User: What is the target?

Advisor: It is a putative mitogen-activated protein kinase kinase kinase 7-like protein from the sponge Sycon ciliatum, possibly just one domain of it.

User: The target sequence is: MTRGVGTLRWKSPESVRGEHYNEKADIYSYGVVLWEIFTRQTPYGHLKRETDVEKAIENGHQLPIPPAMPYDYRHLVEACLRPKAANRPCFSDILHDLEVQQVNA

The starting antibody Fv is: VH: EVQLVESGGGLVQPGGSLRLSCATSGYTFSRASIHWMRQAPGKGLEWVAGIYPLYEVESHNQRFMDRFTISVDKSTSTAYMQMNSLRAEDTAVYYCARTQRLDPEVDGVGMDVWGQGTLVTVSS VL: DIQMTQSPSSLSASVGDRVTITCRASQDVSKGLNWYQQKPGKAPKLLIYYASRLYSGVPSRFSGSGSGTDYTLTISSLQPEDFATYYCQQDFYKVYTFGQGTKVEIK

Structure prediction before any mutation:
Amino acid sequence: MTRGVGTLRWKSPESVRGEHYNEKADIYSYGVVLWEIFTRQTPYGHLKRETDVEKAIENGHQLPIPPAMPYDYRHLVEACLRPKAANRPCFSDILHDLEVQQVNA
Amino acid sequence: EVQLVESGGGLVQPGGSLRLSCATSGYTFSRASIHWMRQAPGKGLEWVAGIYPLYEVESHNQRFMDRFTISVDKSTSTAYMQMNSLRAEDTAVYYCARTQRLDPEVDGVGMDVWGQGTLVTVSS
Amino acid sequence: DIQMTQSPSSLSASVGDRVTITCRASQDVSKGLNWYQQKPGKAPKLLIYYASRLYSGVPSRFSGSGSGTDYTLTISSLQPEDFATYYCQQDFYKVYTFGQGTKVEIK
Repeated sequence: MTRGVGTLRWKSPESVRGEHYNEKADIYSYGVVLWEIFTRQTPYGHLKRETDVEKAIENGHQLPIPPAMPYDYRHLVEACLRPKAANRPCFSDILHDLEVQQVNA
Repeated sequence: EVQLVESGGGLVQPGGSLRLSCATSGYTFSRASIHWMRQAPGKGLEWVAGIYPLYEVESHNQRFMDRFTISVDKSTSTAYMQMNSLRAEDTAVYYCARTQRLDPEVDGVGMDVWGQGTLVTVSS
Repeated sequence: DIQMTQSPSSLSASVGDRVTITCRASQDVSKGLNWYQQKPGKAPKLLIYYASRLYSGVPSRFSGSGSGTDYTLTISSLQPEDFATYYCQQDFYKVYTFGQGTKVEIK
């Protein structure tokens, strides 16, 4: 795998800015993967230049959440994609939410 | 067994403020969204705002966003709505309701438990 | 914003009648459509969710149908306890919207 090729579009804003990064950056990337799985689209696919993608992420421009995204899935994706790392859920919150969804299923 | 109980309604003068509370019991508070609705005398239901407590993900009716804010206290399983700059047209019964997924096979949700409402009267 | 228009605004019916109420969304709501019953002085009660799914404890004389923009609530044989106001509500979009209501009155 080449260095960084194809990973930019999944990076958190703080990672793109070169700031100190923790598990919340991984939570953001998880949210982008969930978004991609549902939409089957490339994140920021309308932006062809990497510098435009970097700017969009750095400025906190969110991926559009389509209305058809299922209710439980939507809340999780929205929360994971928050621009500020401190506002994103931690892994334990996500596991709790997923366990509740299974019980109700 | 699941209960939602609104409180904090009352008589207020135009320009005043009230904070409504929605105390919940009988289920895991973080597991379902709480929504606020209102109903003016003799009128239909109007959705005001909602919040998913686990992540504090909010949605708002644009008509109220500048004056009404919502929040939760997960430790007391209570949702709140702060209403500011109240007007006579805000006179209504205010309800809170729980929304959750009701069916494992479809993305079916609904407001399945409602409180009995709290009356807000804004005197003109 | 998504507008929900109910028809009729009111109707008069007798016990035993078949009652049909329609709800039209200004945009496709993809079965994210619920029905509620409200009696005077009471909070609404959920009847139907996801266009056609019967909520637990709701009598089987209530049914829902539709897709896209057009939805219907049917009461197959009206009972005395069914005289109430009925609301549709969409939850497909993040900003929820109710119809204006349909009052079902005794003839």

Where does it sit?

Advisor: Numbering sequentially along each chain, the modelled site spans the target's P67 to P70 loop, helical stretches from Y71 to A79 and D93 to Q101, and nearby loop residues including R82 and P89. Every structure and effect on binding here comes from computation, not experiment. Each mutant is compared with the baseline, the best design so far.

User: VH D107, in CDR-H3, rests on target P70 and Y71 and hydrogen-bonds to the Y71 backbone. Does D107->N make this a weaker binder?

Advisor: Not weaker; it is predicted to be stronger, and becomes the baseline. N107 bonds to the backbone of both M69 and Y71, and VH R101 gains a salt bridge with target D72. An amide can donate hydrogen bonds where a carboxylate cannot, which probably suits this exposed backbone.

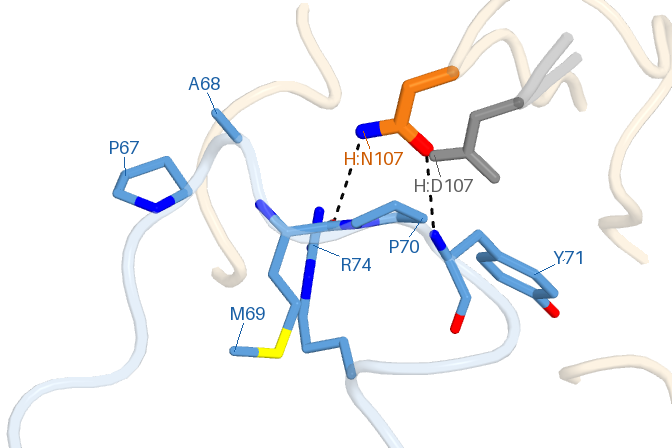
VH D107->N near target M69, P70 and Y71, with the old side chain gray, the new one orange and target residues blue. Only one of the repeated predictions is pictured each time, with dashes for its possible hydrogen bonds; the discussion ignores those that don't recur across predictions.

User: VH T99 makes a backbone hydrogen bond with target Y71, and VH N107 holds M69 to Y71. I only have budget for improvements. Does T99->S with N107->G qualify?

Advisor: It doesn't; predicted binding goes down. S99 only grazes Y71, G107 has no lasting contact, and VH S33 loses its backbone bond to Y71. Both smaller residues may loosen the hold there.

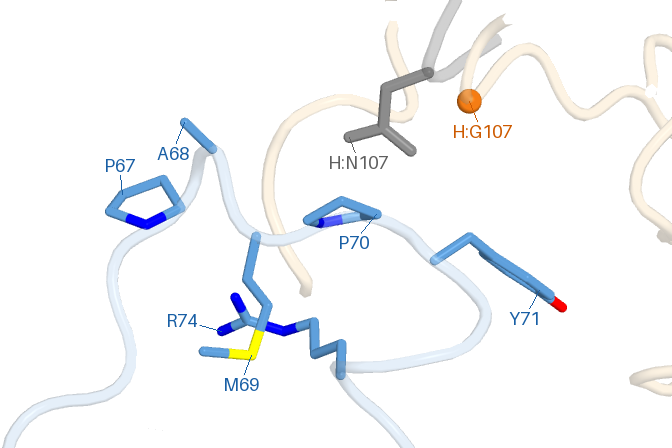
VH N107->G near target M69, P70 and Y71.

User: VH R101 pairs with target D72. What does R101->Y do to binding?

Advisor: It weakens predicted binding. The ring lies against Y71 and D72, but the salt bridge goes, as does VH T99's backbone bond to Y71. Packing apparently cannot replace the charge pair.

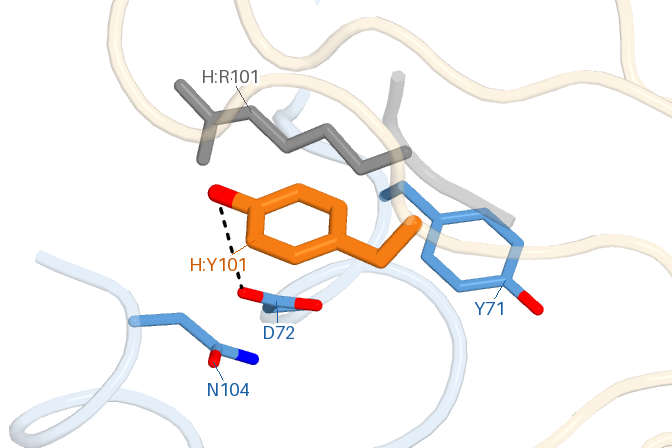
VH R101->Y near target Y71 and D72.

User: What consequence does VH R101->H with N107->L have, at those same D72 and backbone contacts?

Advisor: Modelled binding becomes weaker. H101 hardly reaches D72, and L107 keeps only the P70 contact. Histidine is shorter and mostly neutral, and leucine's side chain cannot hydrogen-bond, so either could contribute.

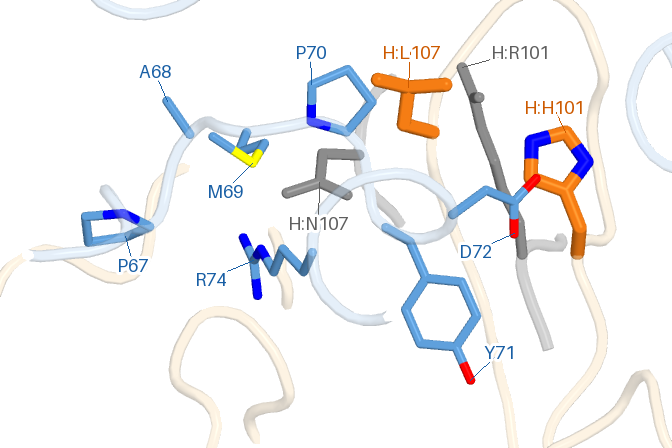
VH N107->L and R101->H near target P70, Y71 and D72.

User: VH S33 bonds to target Y71. VH Y55, in CDR-H2, nestles among H75, L76, A79 and P89 and bonds to R82 and D97. Gain, loss or no change from S33->N and Y55->K, plus R101->Y at the D72 contact?

Advisor: A large predicted loss, with no reliable binding arrangement. R101->Y alone costs less, so the other substitutions probably add damage, perhaps by removing a well-surrounded ring.

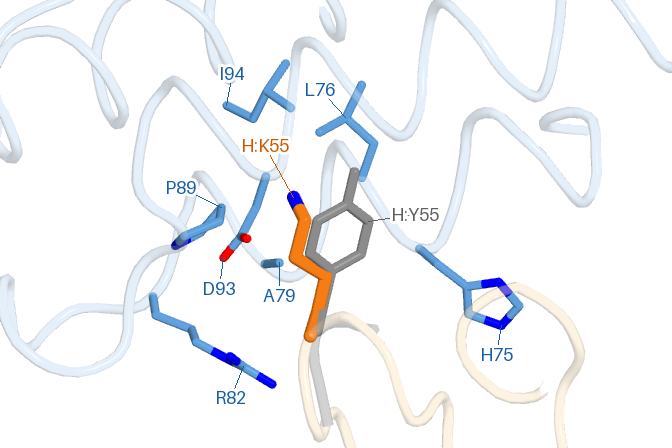
VH Y55->K laid onto the baseline's pose, near target H75, L76, A79 and P89.

User: VH N107 bonds to the target backbone, VH V109 touches Y71, and VL F92 covers P67 and A68. Do N107->D, V109->P and F92->Y together weaken binding?

Advisor: Yes, it is predicted to be much weaker, and the model cannot place it confidently. The starting design docks with D107, so that reversal seems insufficient. Proline might distort CDR-H3, but this mutant doesn't isolate it.

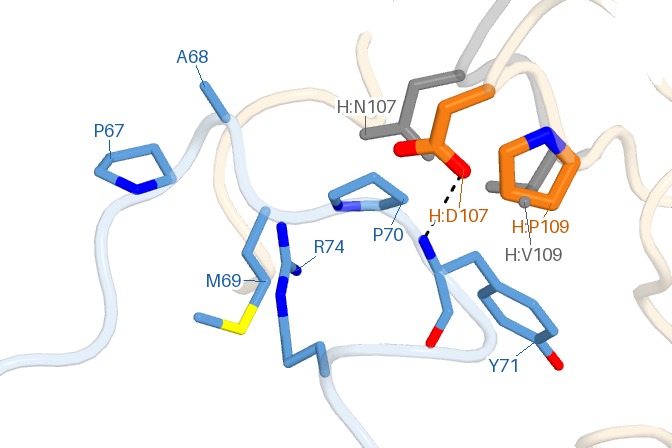
VH N107->D and V109->P near target P70 and Y71.

User: VH R31, in CDR-H1, touches target V100 and forms a salt bridge with D97, while VH V57 rests on H75 and E78. Does R31->V with V57->N earn a place in my budget?

Advisor: It does; predicted binding goes up, making this the baseline. V31 sits against D97 and V100, and N57 bonds to E78 and the H75 backbone. VH S30 and L54 now reach H96, and VH Y52 bonds to D97, although S33 and T99 lose backbone bonds to Y71. The added contacts plausibly outweigh the losses, but the two substitutions' shares are unknown.

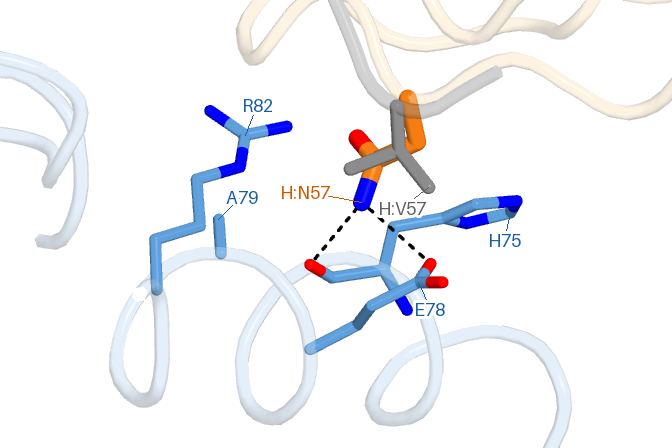
VH V57->N near target H75, E78 and A79.

User: VH Y55 still lies among target H75, L76, A79 and P89, and VL F92 touches P67. What do Y55->Q and F92->Y do?

Advisor: They sharply weaken predicted binding, leaving no dependable pose. Glutamine can hydrogen-bond but lacks the ring's broad surface, a possible cause that this pair cannot prove.

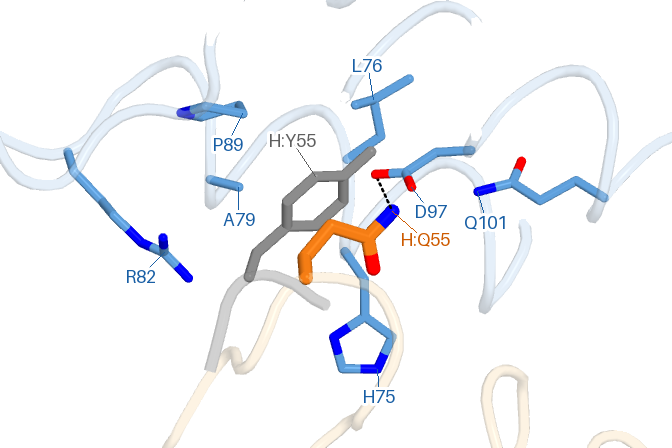
VH Y55->Q near target H75, L76, A79 and D97.

User: VH Y52 touches target H75 and bonds to D97; VH N107 touches P70 and bonds to the Y71 backbone. What follows from Y52->N with N107->W?

Advisor: Computed binding becomes far weaker, and the placement is uncertain. Asparagine may be too short to span H75 and D97, and tryptophan may crowd the loop.

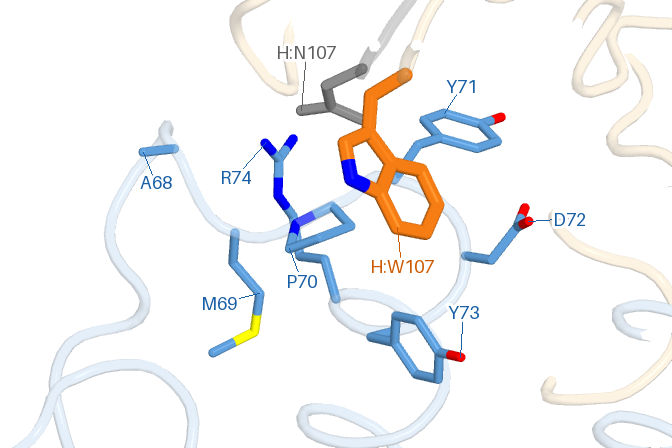
VH N107->W near target M69, P70 and Y71.

User: VH V31 touches target D97 and V100, Y52 spans H75 and D97, and T99 touches Y71. Gain, loss or no change from V31->D, Y52->H and T99->V?

Advisor: A large loss in the prediction. V99 makes a backbone bond with Y71, but D31 only brushes V100, H52 keeps only H75, and the contacts with D93 and H96 vanish. Placing an acid near D97 while removing its hydroxyl partner may dislodge that side.

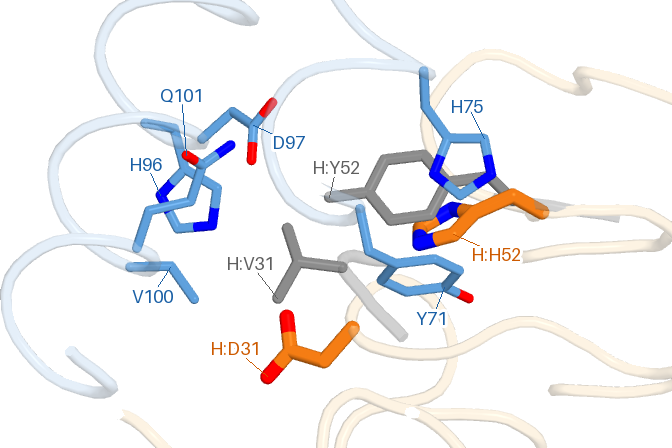
VH Y52->H and V31->D near target H75, D97 and V100.

User: VH P104 touches target A105. In CDR-L3, VL D91 skims R74 and VL F92 rests on P67. Is the mutant with P104->G, D91->T and F92->Y a weaker binder?

Advisor: No, predicted binding is stronger, and it becomes the baseline. G104 and T91 make no persistent contact, while Y92 stays on P67. In VH, R101 now touches Y71, V106 pairs backbone to backbone with it, and N107 trades P70 for a bond to R74. The benefit looks indirect, perhaps from CDR-H3 resettling. With Y92 accommodated here, its earlier partners look the likelier causes of those losses.

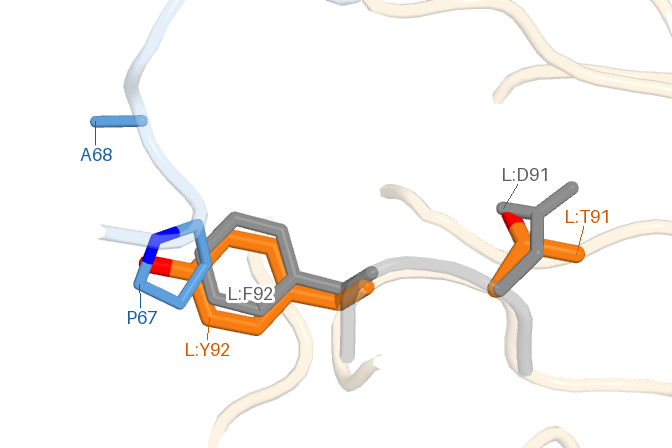
VL F92->Y and D91->T, with target P67 and A68.

User: VL Y92 rests on target P67. Does Y92->R qualify as an improvement?

Advisor: It doesn't; predicted binding is essentially flat, so Y92 stays. Arginine also lies against P67, suggesting that a long side chain can serve in place of a ring.

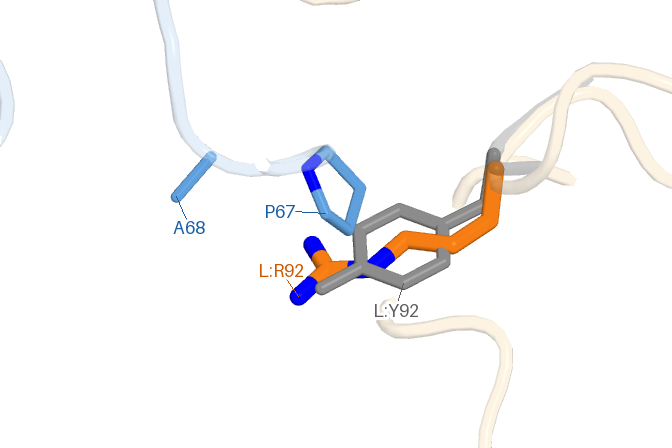
VL Y92->R near target P67 and A68.

User: VH N57 bonds to target E78 and the H75 backbone, and VH D103 scarcely meets A105. What do N57->T and D103->Y do?

Advisor: They greatly weaken modelled binding. Y103 reaches Q102 and A105, and T57 bonds to H75 but not E78. Also lost are VL K94's salt bridge with E78, VH N107's bond to R74 and VH V109's contact with Y71. Either substitution might shift the binder away from these partners.

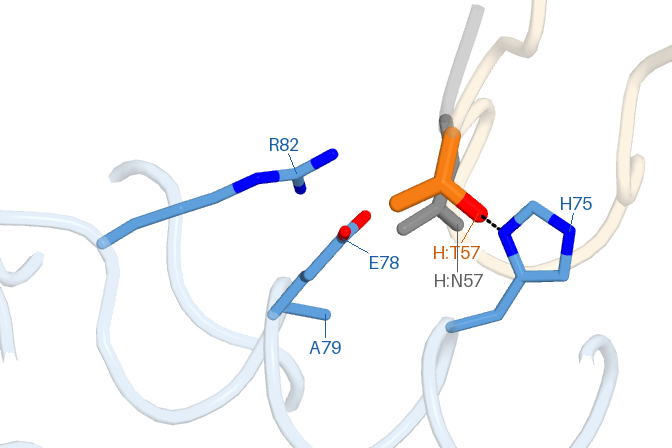
VH N57->T near target H75 and E78.

User: VH Y55 contacts target H75, L76, A79, R82, P89 and D97. What consequence does Y55->E have?

Advisor: Predicted binding becomes far weaker, with no trustworthy pose. This isolates position 55. A carboxylate near D97 may be repelled, but the lysine and glutamine mutants also fare badly, so the missing ring is the likelier shared cause.

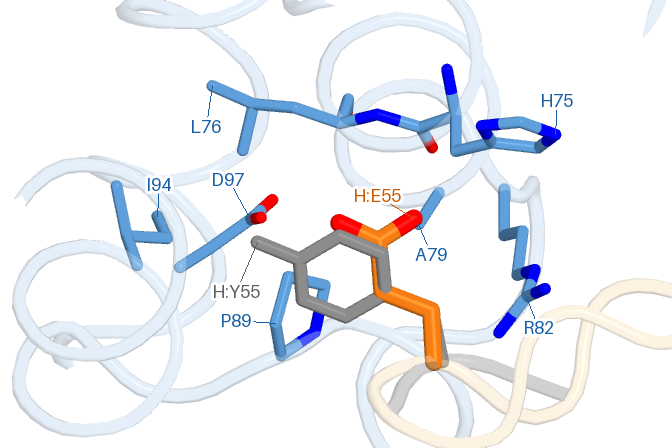
VH Y55->E laid onto the baseline's pose, near target L76, A79, P89 and D97.

User: VH L54 touches target D93, H96 and D97, N57 bonds to H75 and E78, and G104 has no stable contact. Gain, loss or no change from L54->R, N57->V and G104->R?

Advisor: A predicted loss. R54 bonds to H96 and R104 to the Q102 backbone, but V57 merely packs against H75, E78 and A79. VH S30, V106 and N107 lose their bonds to H96, Y71 and R74, respectively. The new contacts apparently don't compensate.

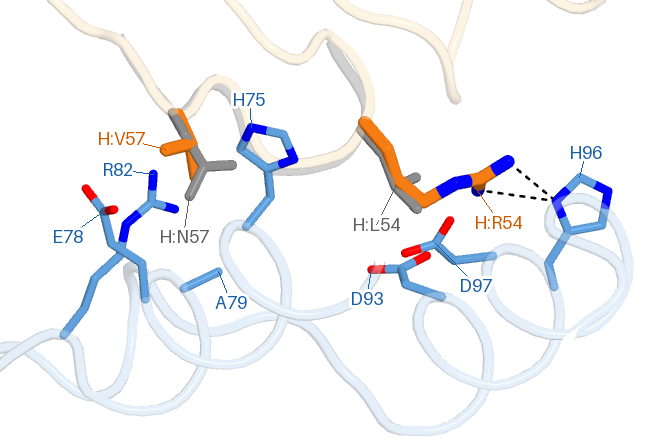
VH N57->V and L54->R near target H75, E78, H96 and D97.

User: VL K94 forms a salt bridge with target E78. Does K94->H make a weaker binder?

Advisor: Not weaker, just about equivalent in the prediction, so K94 stays. H94 bonds to R74 instead, while VH N107 switches from R74 to the A68 backbone. The exchanges seem to balance.

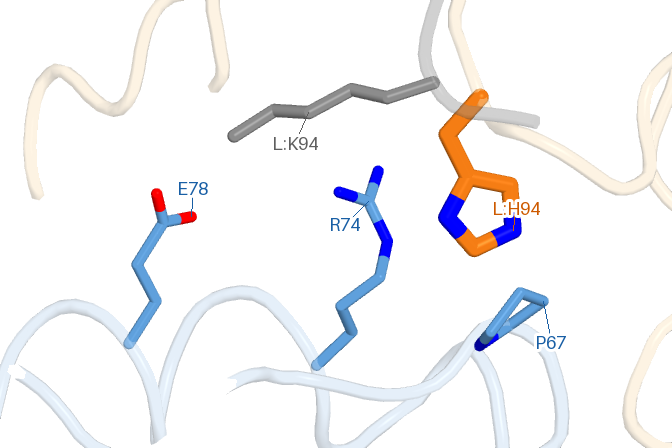
VL K94->H near target R74 and E78.

User: VH V31 sits against target D97 and V100. Is V31->K worth my budget?

Advisor: It isn't; expected binding goes down. K31 forms a salt bridge with D97, yet VH S30 loses H96 and VH L54 loses D93 and H96. As with arginine and aspartate here, those H96 contacts are absent, so a compact neutral residue may seat the neighbors better.

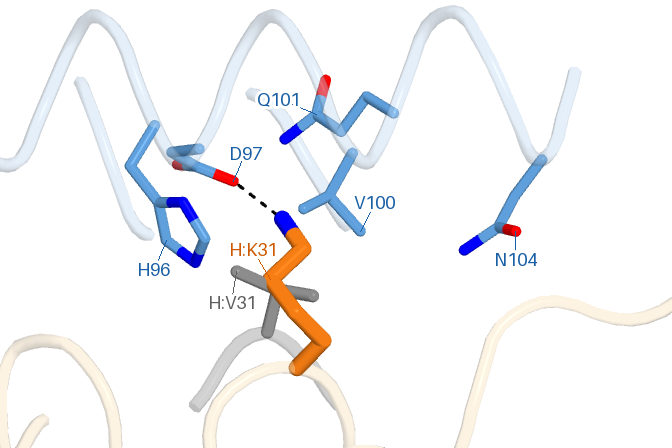
VH V31->K near target H96, D97 and V100.

User: VH Y52 lies against target H75 and D97 and bonds to the latter. What does Y52->L do?

Advisor: It severely weakens predicted binding. Leucine keeps H75 but loses D97, and VH S30 and L54 again lose their H96 contacts. The histidine mutant shows the same pattern, suggesting that tyrosine's reach and hydroxyl help secure this helix.

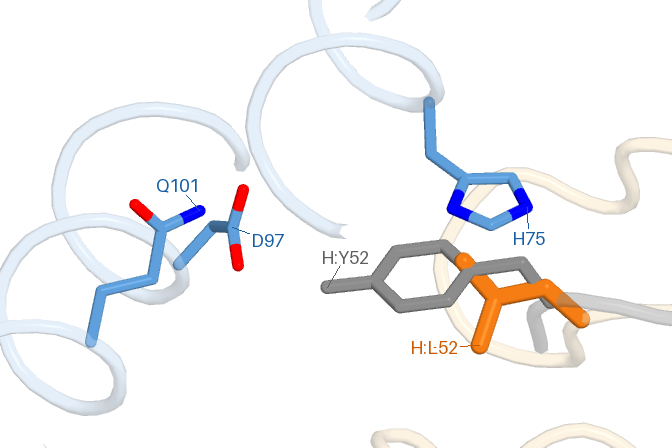
VH Y52->L near target H75 and D97.

User: Which design is best overall?

Advisor: The one carrying VH R31->V, V57->N, P104->G and D107->N with VL D91->T and F92->Y. It has a confidently modelled interface and is predicted to bind far better than the start.

Its sequence is: VH: EVQLVESGGGLVQPGGSLRLSCATSGYTFSVASIHWMRQAPGKGLEWVAGIYPLYENESHNQRFMDRFTISVDKSTSTAYMQMNSLRAEDTAVYYCARTQRLDGEVNGVGMDVWGQGTLVTVSS VL: DIQMTQSPSSLSASVGDRVTITCRASQDVSKGLNWYQQKPGKAPKLLIYYASRLYSGVPSRFSGSGSGTDYTLTISSLQPEDFATYYCQQTYYKVYTFGQGTKVEIK

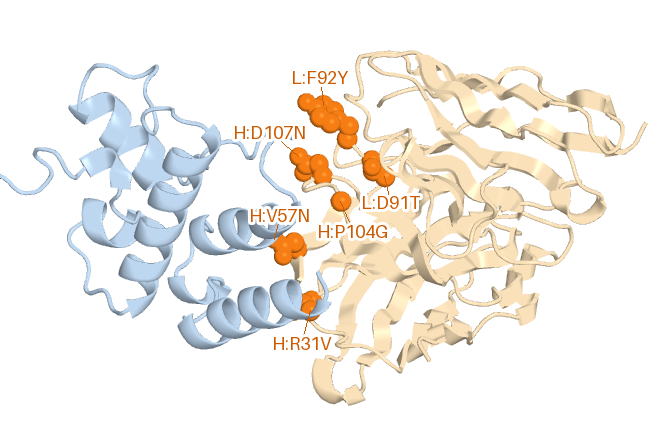
The final complex, with the target pale blue, the binder pale orange and side chains that differ from the start as orange spheres.

User: What does this target want from a binder?

Advisor: The predictions favor two tyrosines in CDR-H2: VH Y55 among target H75, L76, A79 and P89, and VH Y52 spanning H75 and D97, both bonding to D97. Around them they favor a compact neutral residue at VH 31 and, judging from combined substitutions, an amide at VH 57 for H75 and E78.

In CDR-H3, they favor a long positive side chain at VH 101 for target D72 and an amide at VH 107 for the Y71 backbone and R74. VL 92 and 94 appear more tolerant, accepting arginine and histidine, respectively.

They argue against replacing either tyrosine, removing the charge at VH 101, or adding contacts, even a salt bridge, that cost the neighboring residues their hold on target H96, Y71 or R74.